A phenylalanine on one of the target's helices sits amid a cluster of binder side chains, with an acidic strand and a hydrophobic patch making up much of the remaining site. The target is a polymerase beta nucleotidyltransferase domain-containing protein from Thermotoga, and its partner is a 68-residue minibinder. All structures and binding effects here are computed rather than measured, so they may be mistaken.

Target sequence: MYEEYIRAWVERKKKEEEKMKLLAHKALEEARKVTGVLREKYGAKRVVLFGSLAKYLRGAGEFTERSDIDLAVEGLPKEEYFRVLSEINRLSEFEVDLIDLEGCPAFLRSLIEREGMEIEEGTDSLTDSGDR

Starting binder: SDREEFRALFVARYGRYKGEFPDLLKAAGLTSEDNVDEAADLFRERYPELDRRVARRIARGFLPYIAQ

Folding the sequences together gives this model.
Amino acid sequence: MYEEYIRAWVERKKKEEEKMKLLAHKALEEARKVTGVLREKYGAKRVVLFGSLAKYLRGAGEFTERSDIDLAVEGLPKEEYFRVLSEINRLSEFEVDLIDLEGCPAFLRSLIEREGMEIEEGTDSLTDSGDR
Amino acid sequence: SDREEFRALFVARYGRYKGEFPDLLKAAGLTSEDNVDEAADLFRERYPELDRRVARRIARGFLPYIAQ
């Protein structure tokens, strides 16, 4: 009775955490795909994931369907910003926010450098097990 | 602190347009938060590469600072 109630509550929390983990995993896969476009098509030199997804991946906070994918980028031509922003948002089910590190305030750059996670384009897009 | 971070992120994303987008809105008489669609269309005239969803998001960010 008391133990059954506690066990049910714990099980519900586990399911909530598993759903959140799957959602964050999907968002990370989309962020890696977006990073590929930023680097390969637009010549970005560095891409940093930050915000709620990065915090969640470190074990803090929550990530939901309403959360954004927050990316900071170096080496993006200024003229391409709106074209890039529009294109990467078409690639993702999440809203994708993009910050130009070269133009952002120093305190925000420091925050991103400290709390962000550098992303590489998806290494799984290379099929190592595929004998092509 | 999350609100301060969010506000700082908006400024970091769009702050270099703070002289352009507000001026466009004022010149077109789009000074109400009800004008999101018209503002988005105006921004897309200026920047044809903007997707409509993104243009609306930018408009939602600027209109509150212009509305009286």

Each design mutates the binder and is compared with the parent sequence, the best one so far.

What is the expected binding outcome of Glu49 to Arg with Asp51 to Gly?

Prediction: Probably much weaker binding. In the parent, both loop residues hydrogen-bond through their backbones to the target's Ser86, and Asp51 forms a salt bridge with its Arg90. The variant has no reliable placement. Removing two acids beside the target's Arg83 and Arg90 plausibly spoils the charge match.

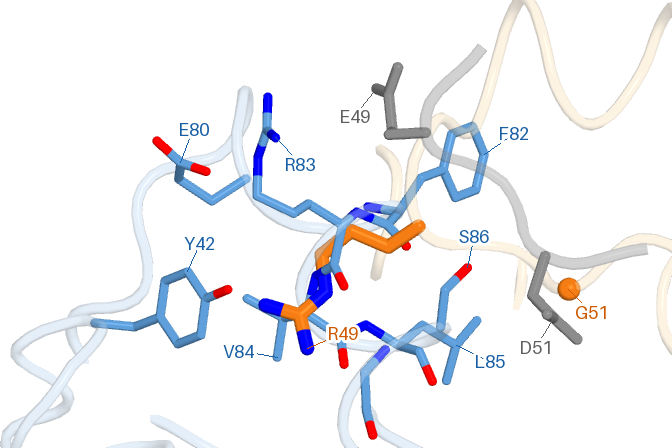
Glu49 to Arg and Asp51 to Gly, overlaid on the parent's pose near target Arg83 and Ser86, with old side chains gray, new ones orange and target residues blue. Only one of the repeated predictions is pictured each time, with dashes for its possible hydrogen bonds; the text goes by what most predictions agree on, which may be fewer bonds.

Is Tyr47 to Ile a neutral change as far as binding goes?

Prediction: No, it's detrimental. Either side chain reaches from the loop to the target's Phe82, and the design even gains contacts elsewhere. The contacts don't explain the decline, though a ring may suit Phe82 better.

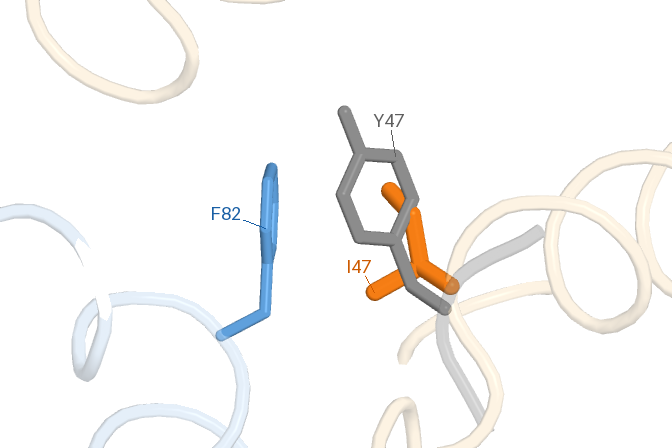
Tyr47 to Ile beside target Phe82.

Does Arg57 to His reduce binding to the target?

Prediction: Yes, sharply. From helix 4, Arg57 pairs with the target's Glu95 and Asp97 and hydrogen-bonds to the backbone of its Val96. Histidine, shorter and mostly uncharged, probably cannot do the same, and no convincing complex emerges.

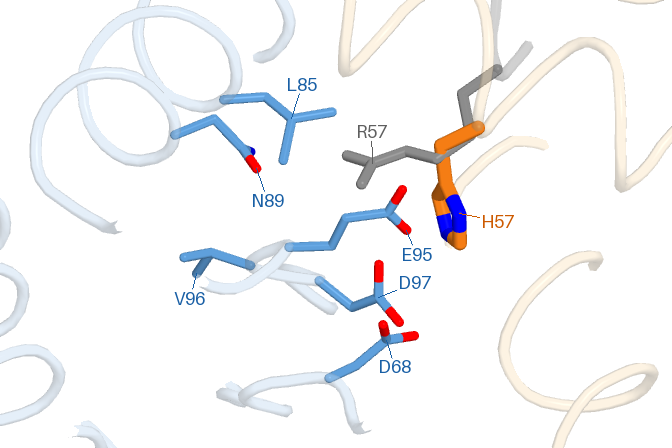
Arg57 to His near target Glu95, Val96 and Asp97.

What should we expect from Arg13 to Ala with Leu50 to Phe?

Prediction: Probably greatly diminished binding. Arg13 on helix 1 lies along the target's strand and pairs with its Asp97, while the loop residue Leu50 rests against target Phe82. The variant's position is uncertain, and either lost charge or added bulk could be responsible.

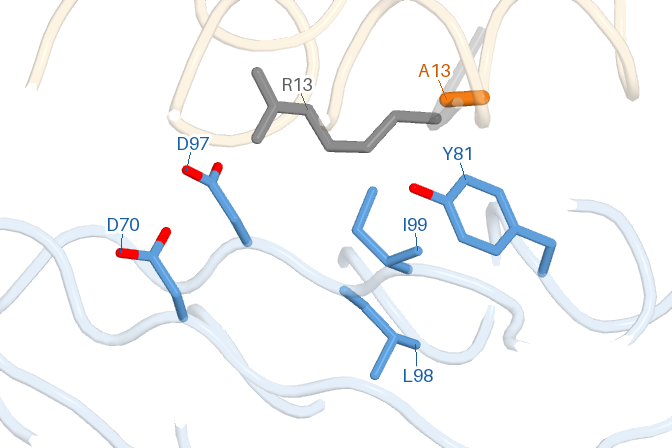
Arg13 to Ala beside target Asp97, Leu98 and Ile99.

Is it neutral to combine Tyr17 to Phe, Tyr47 to Ile and Asp51 to Gln?

Prediction: No, it's strongly detrimental. Both loop tyrosines touch target Phe82 in the parent, and glutamine lacks the charge that Asp51 offers target Arg90. No dependable arrangement is found. Ile47 is already unfavorable alone, but each mutation's share here is unknown.

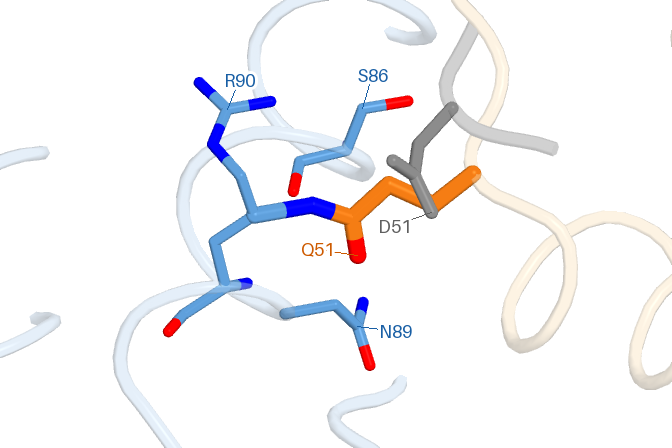
Asp51 to Gln near target Ser86, Asn89 and Arg90.

Do Ala8 to Lys, Tyr17 to Thr and Glu49 to Tyr together reduce binding?

Prediction: Yes, they reduce it. Ala8 on helix 1 meets target Phe107, while Tyr17 and Glu49 border target Phe82. The variant cannot be placed with confidence. A charge at the hydrophobic patch, a lost ring and a lost acid are all possible causes.

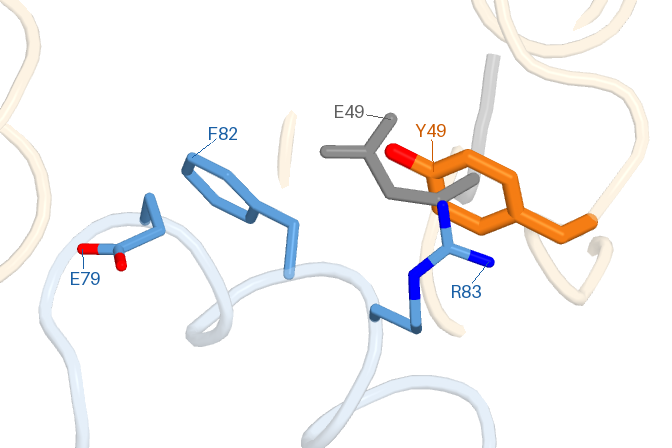
Glu49 to Tyr near target Glu79, Phe82 and Arg83.

What is the likely outcome of Glu5 to Met with Phe21 to Leu?

Prediction: Probably improved binding. On helix 1, Met5 gives up a salt bridge to target Lys55 but stays against target Leu111, which may prefer a nonpolar neighbor. On helix 2, Leu21 only grazes target Phe82, where the old ring made fuller contact. The binder's Arg13 also gains a backbone hydrogen bond to target Tyr81. The credit cannot be divided, and both mutations enter the parent sequence.

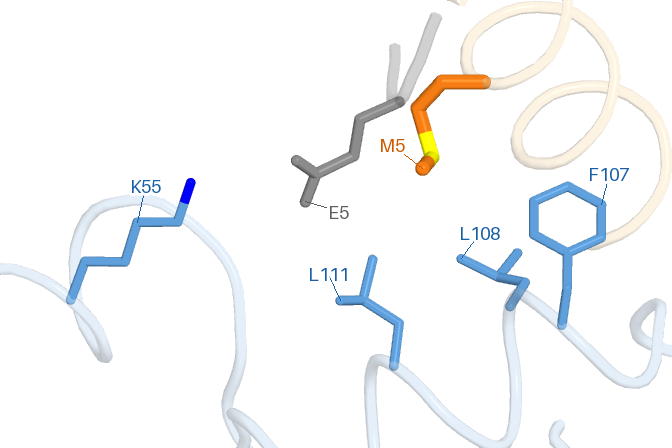
Glu5 to Met near target Lys55 and Leu111.

Is Ala12 to Ile with Tyr47 to Phe neutral for binding?

Prediction: No, it's very harmful. Position 12, on helix 1, trades the target's Ile99 and Cys104 for its Pro105, while Phe47 still meets target Phe82. The binder's Ala8 loses target Phe107, and its Arg13 loses a salt bridge to target Asp70. This suggests that isoleucine displaces the helix, though the missing hydroxyl at 47 may also matter.

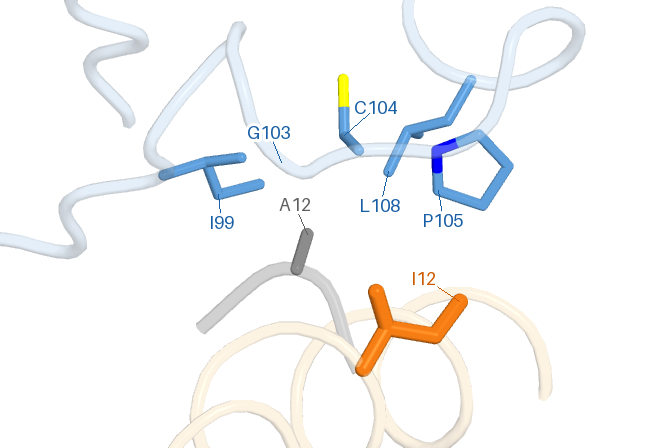
Ala12 to Ile among target Ile99, Cys104 and Pro105.

Does binding drop with Leu9 to Trp, Arg16 to Glu and Asp51 to Glu?

Prediction: Yes, steeply. In the parent, Leu9 on helix 1 nestles against target Phe50 and Leu108, the loop residue Arg16 touches target Lys78, and Asp51 pairs with target Arg90. With no trustworthy model of the new complex, the effects of a bulky ring, a reversed charge and a longer acid remain tangled.

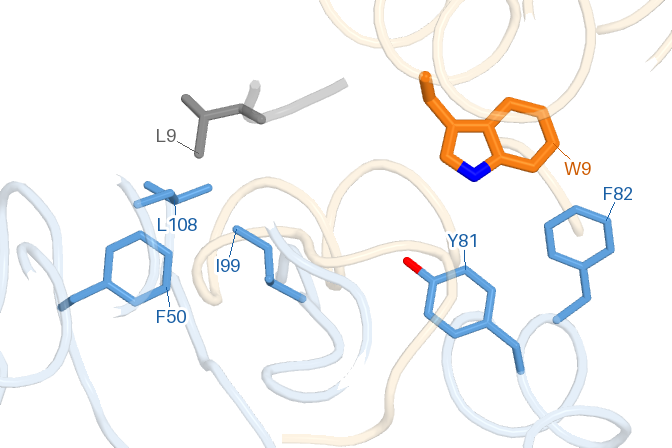
Leu9 to Trp, overlaid on the parent's pose near target Phe50, Ile99 and Leu108.

What is Arg53 to Thr expected to do?

Prediction: Probably diminish binding. Arg53 on helix 4 donates a hydrogen bond to the backbone of target Asn89. Threonine makes no lasting contact, presumably because it is too short to span the gap.

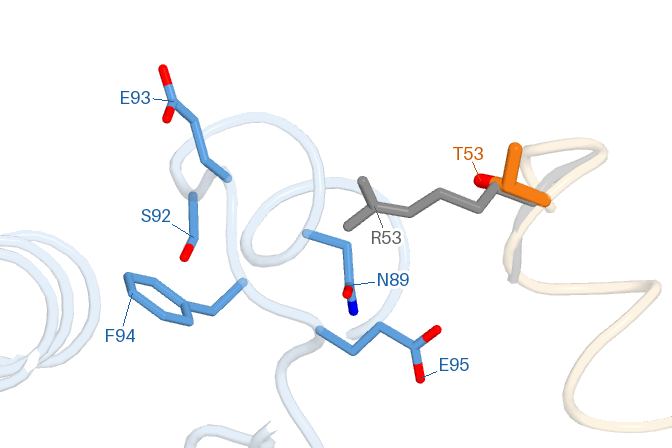
Arg53 to Thr near target Asn89 and Ser92.

Is Leu50 to Phe with Arg53 to Pro a neutral pair?

Prediction: No, it's highly detrimental. The parent's contacts here are with target Phe82 and Asn89, and the variant finds no clear seat. Proline cannot replace arginine's hydrogen bond, and phenylalanine may crowd the loop, although Phe50 is never tested alone.

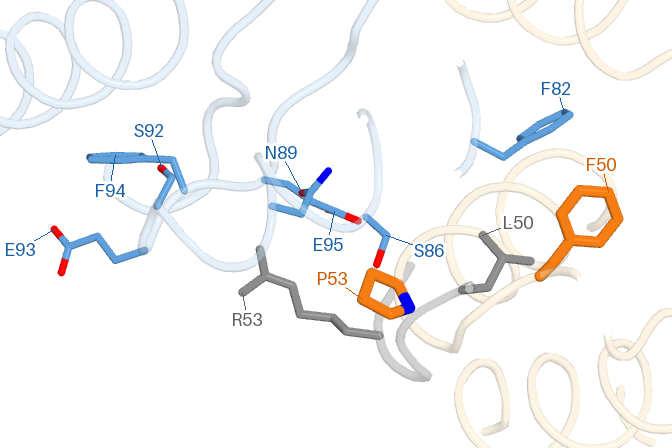
Arg53 to Pro and Leu50 to Phe near target Phe82, Ser86 and Asn89.

Does Leu50 to Lys weaken binding?

Prediction: Yes, greatly. Leucine offers target Phe82 a nonpolar surface, whereas lysine leaves the binding geometry unresolved. A positive charge probably fits poorly against that ring, particularly with the target's Arg83 next door.

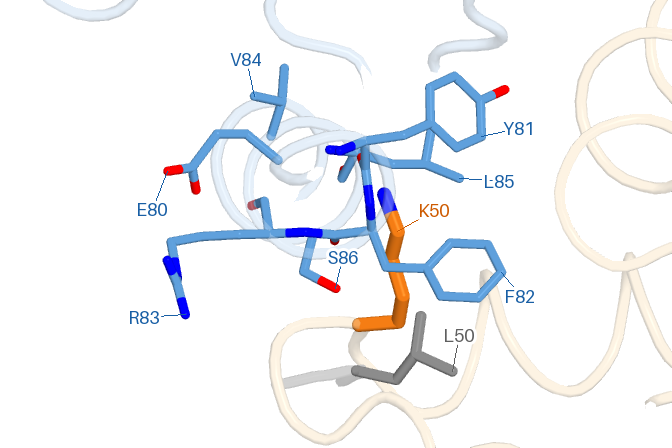
Leu50 to Lys, overlaid on the parent's pose near target Phe82 and Arg83.

What is the expected outcome of Leu9 to Arg, Arg13 to Lys and Glu33 to Gln?

Prediction: Probably stronger binding. Arg9 leaves the target's Phe50, keeps its Leu108 and forms salt bridges with its Asp70 and Asp97. Lys13 retains the Asp97 pairing but loses those with target Asp70 and Tyr81, and loop position 33 makes no stable contact either way. Extra positive charge facing the acidic strand is a plausible cause, though no mutation is isolated. All three carry forward.

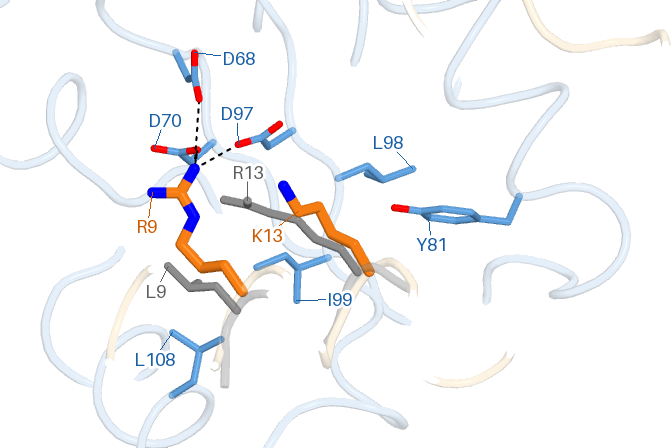
Arg13 to Lys and Leu9 to Arg near target Asp70, Asp97 and Ile99.

Is Ala12 to Gly neutral as far as binding goes?

Prediction: No, it's beneficial. Alanine's contacts with target Ile99 and Cys104 give way to a hydrogen bond between the backbones of Gly12 and target Asp100. The binder's Val11 now reaches target Pro105, and its Lys13 gains target Tyr81 and Ile99, though Arg9 and Tyr14 in the binder shed some packing. Glycine usually costs helix stability, but here it seems to allow a closer approach. It joins the parent sequence.

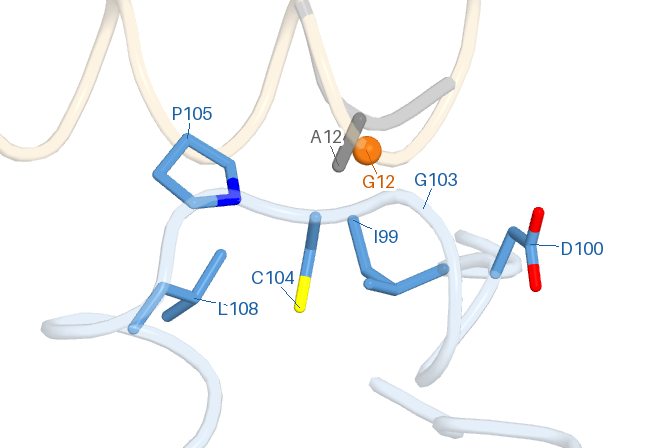
Ala12 to Gly beside target Ile99, Asp100 and Cys104.

Does Arg16 to Tyr with Tyr47 to His reduce binding?

Prediction: Yes, by a lot. Tyr16 still touches target Lys78, and His47 still touches target Phe82. The contacts offer no explanation for so large a drop.

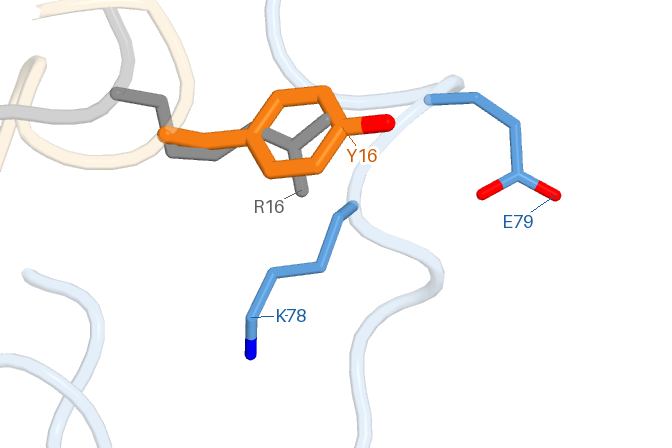
Arg16 to Tyr near target Lys78 and Glu79.

What should follow from Gly12 to Ala, Asn35 to Asp and Phe62 to Met?

Prediction: Probably far weaker binding. Ala12 returns to target Ile99 and Cys104 and loses the backbone bond to target Asp100, which now pairs with the binder's Arg16. That fits the earlier preference for glycine. Positions 35, in a loop, and 62, on helix 4, have no consistent target contact but could contribute through the binder's fold.

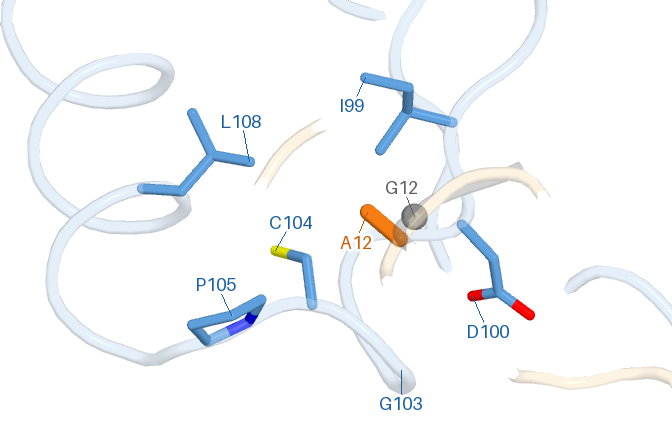
Gly12 to Ala near target Ile99, Asp100 and Cys104.

Is Arg16 to Tyr with Tyr17 to His a neutral change?

Prediction: No, it's severely detrimental. Position 16 lets go of the target's Lys78, and His17 keeps target Phe82 but loses target Tyr81. The binder's Gly12 also loses its backbone bond, although its Arg57 gains a salt bridge to target Asp97. This loop may help to position helix 1.

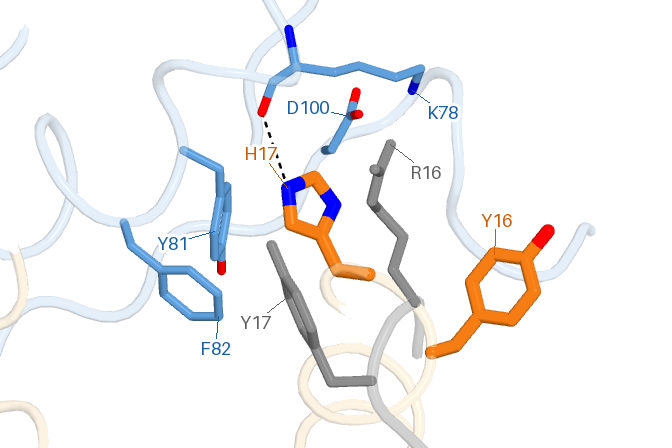
Tyr17 to His and Arg16 to Tyr near target Lys78, Tyr81 and Phe82, with the old binder overlaid on the new pose.

The best design overall carries Glu5 to Met, Leu9 to Arg, Ala12 to Gly, Arg13 to Lys, Phe21 to Leu and Glu33 to Gln. It is predicted to bind far better than the start, with a confidently modelled interface.

Final binder: SDREMFRARFVGKYGRYKGELPDLLKAAGLTSQDNVDEAADLFRERYPELDRRVARRIARGFLPYIAQ

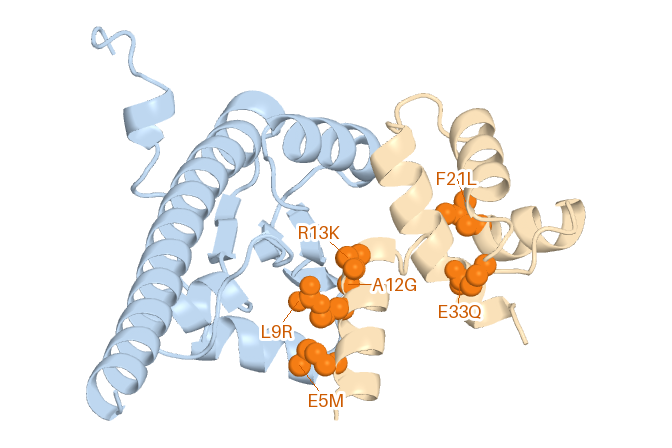
The final complex, with the target pale blue, the binder pale orange and side chains that differ from the start as orange spheres.

For this target, the predictions favor positive side chains facing its Asp70, Glu95 and Asp97, supplied by the binder's Arg9, Lys13 and Arg57. They favor glycine at binder position 12, where the two backbones meet, and a long hydrogen-bond donor at 53 to reach target Asn89. The best design also sets nonpolar Met5, Ala8 and Val11 against the target's patch from Pro105 to Leu111.

Around target Phe82, the favored arrangement is an aromatic and aliphatic cluster of the binder's Tyr17, Leu21, Tyr47, Leu50 and Ile58, with acidic Glu49 and Asp51 beside target Arg83 and Arg90. Single mutations argue against lysine at 50, isoleucine at 47 and shortening Arg53 or Arg57. Bulk at 12, replacing Arg16 or Tyr17, and altering the loop's acids also look unfavorable, though that evidence comes from combined mutations.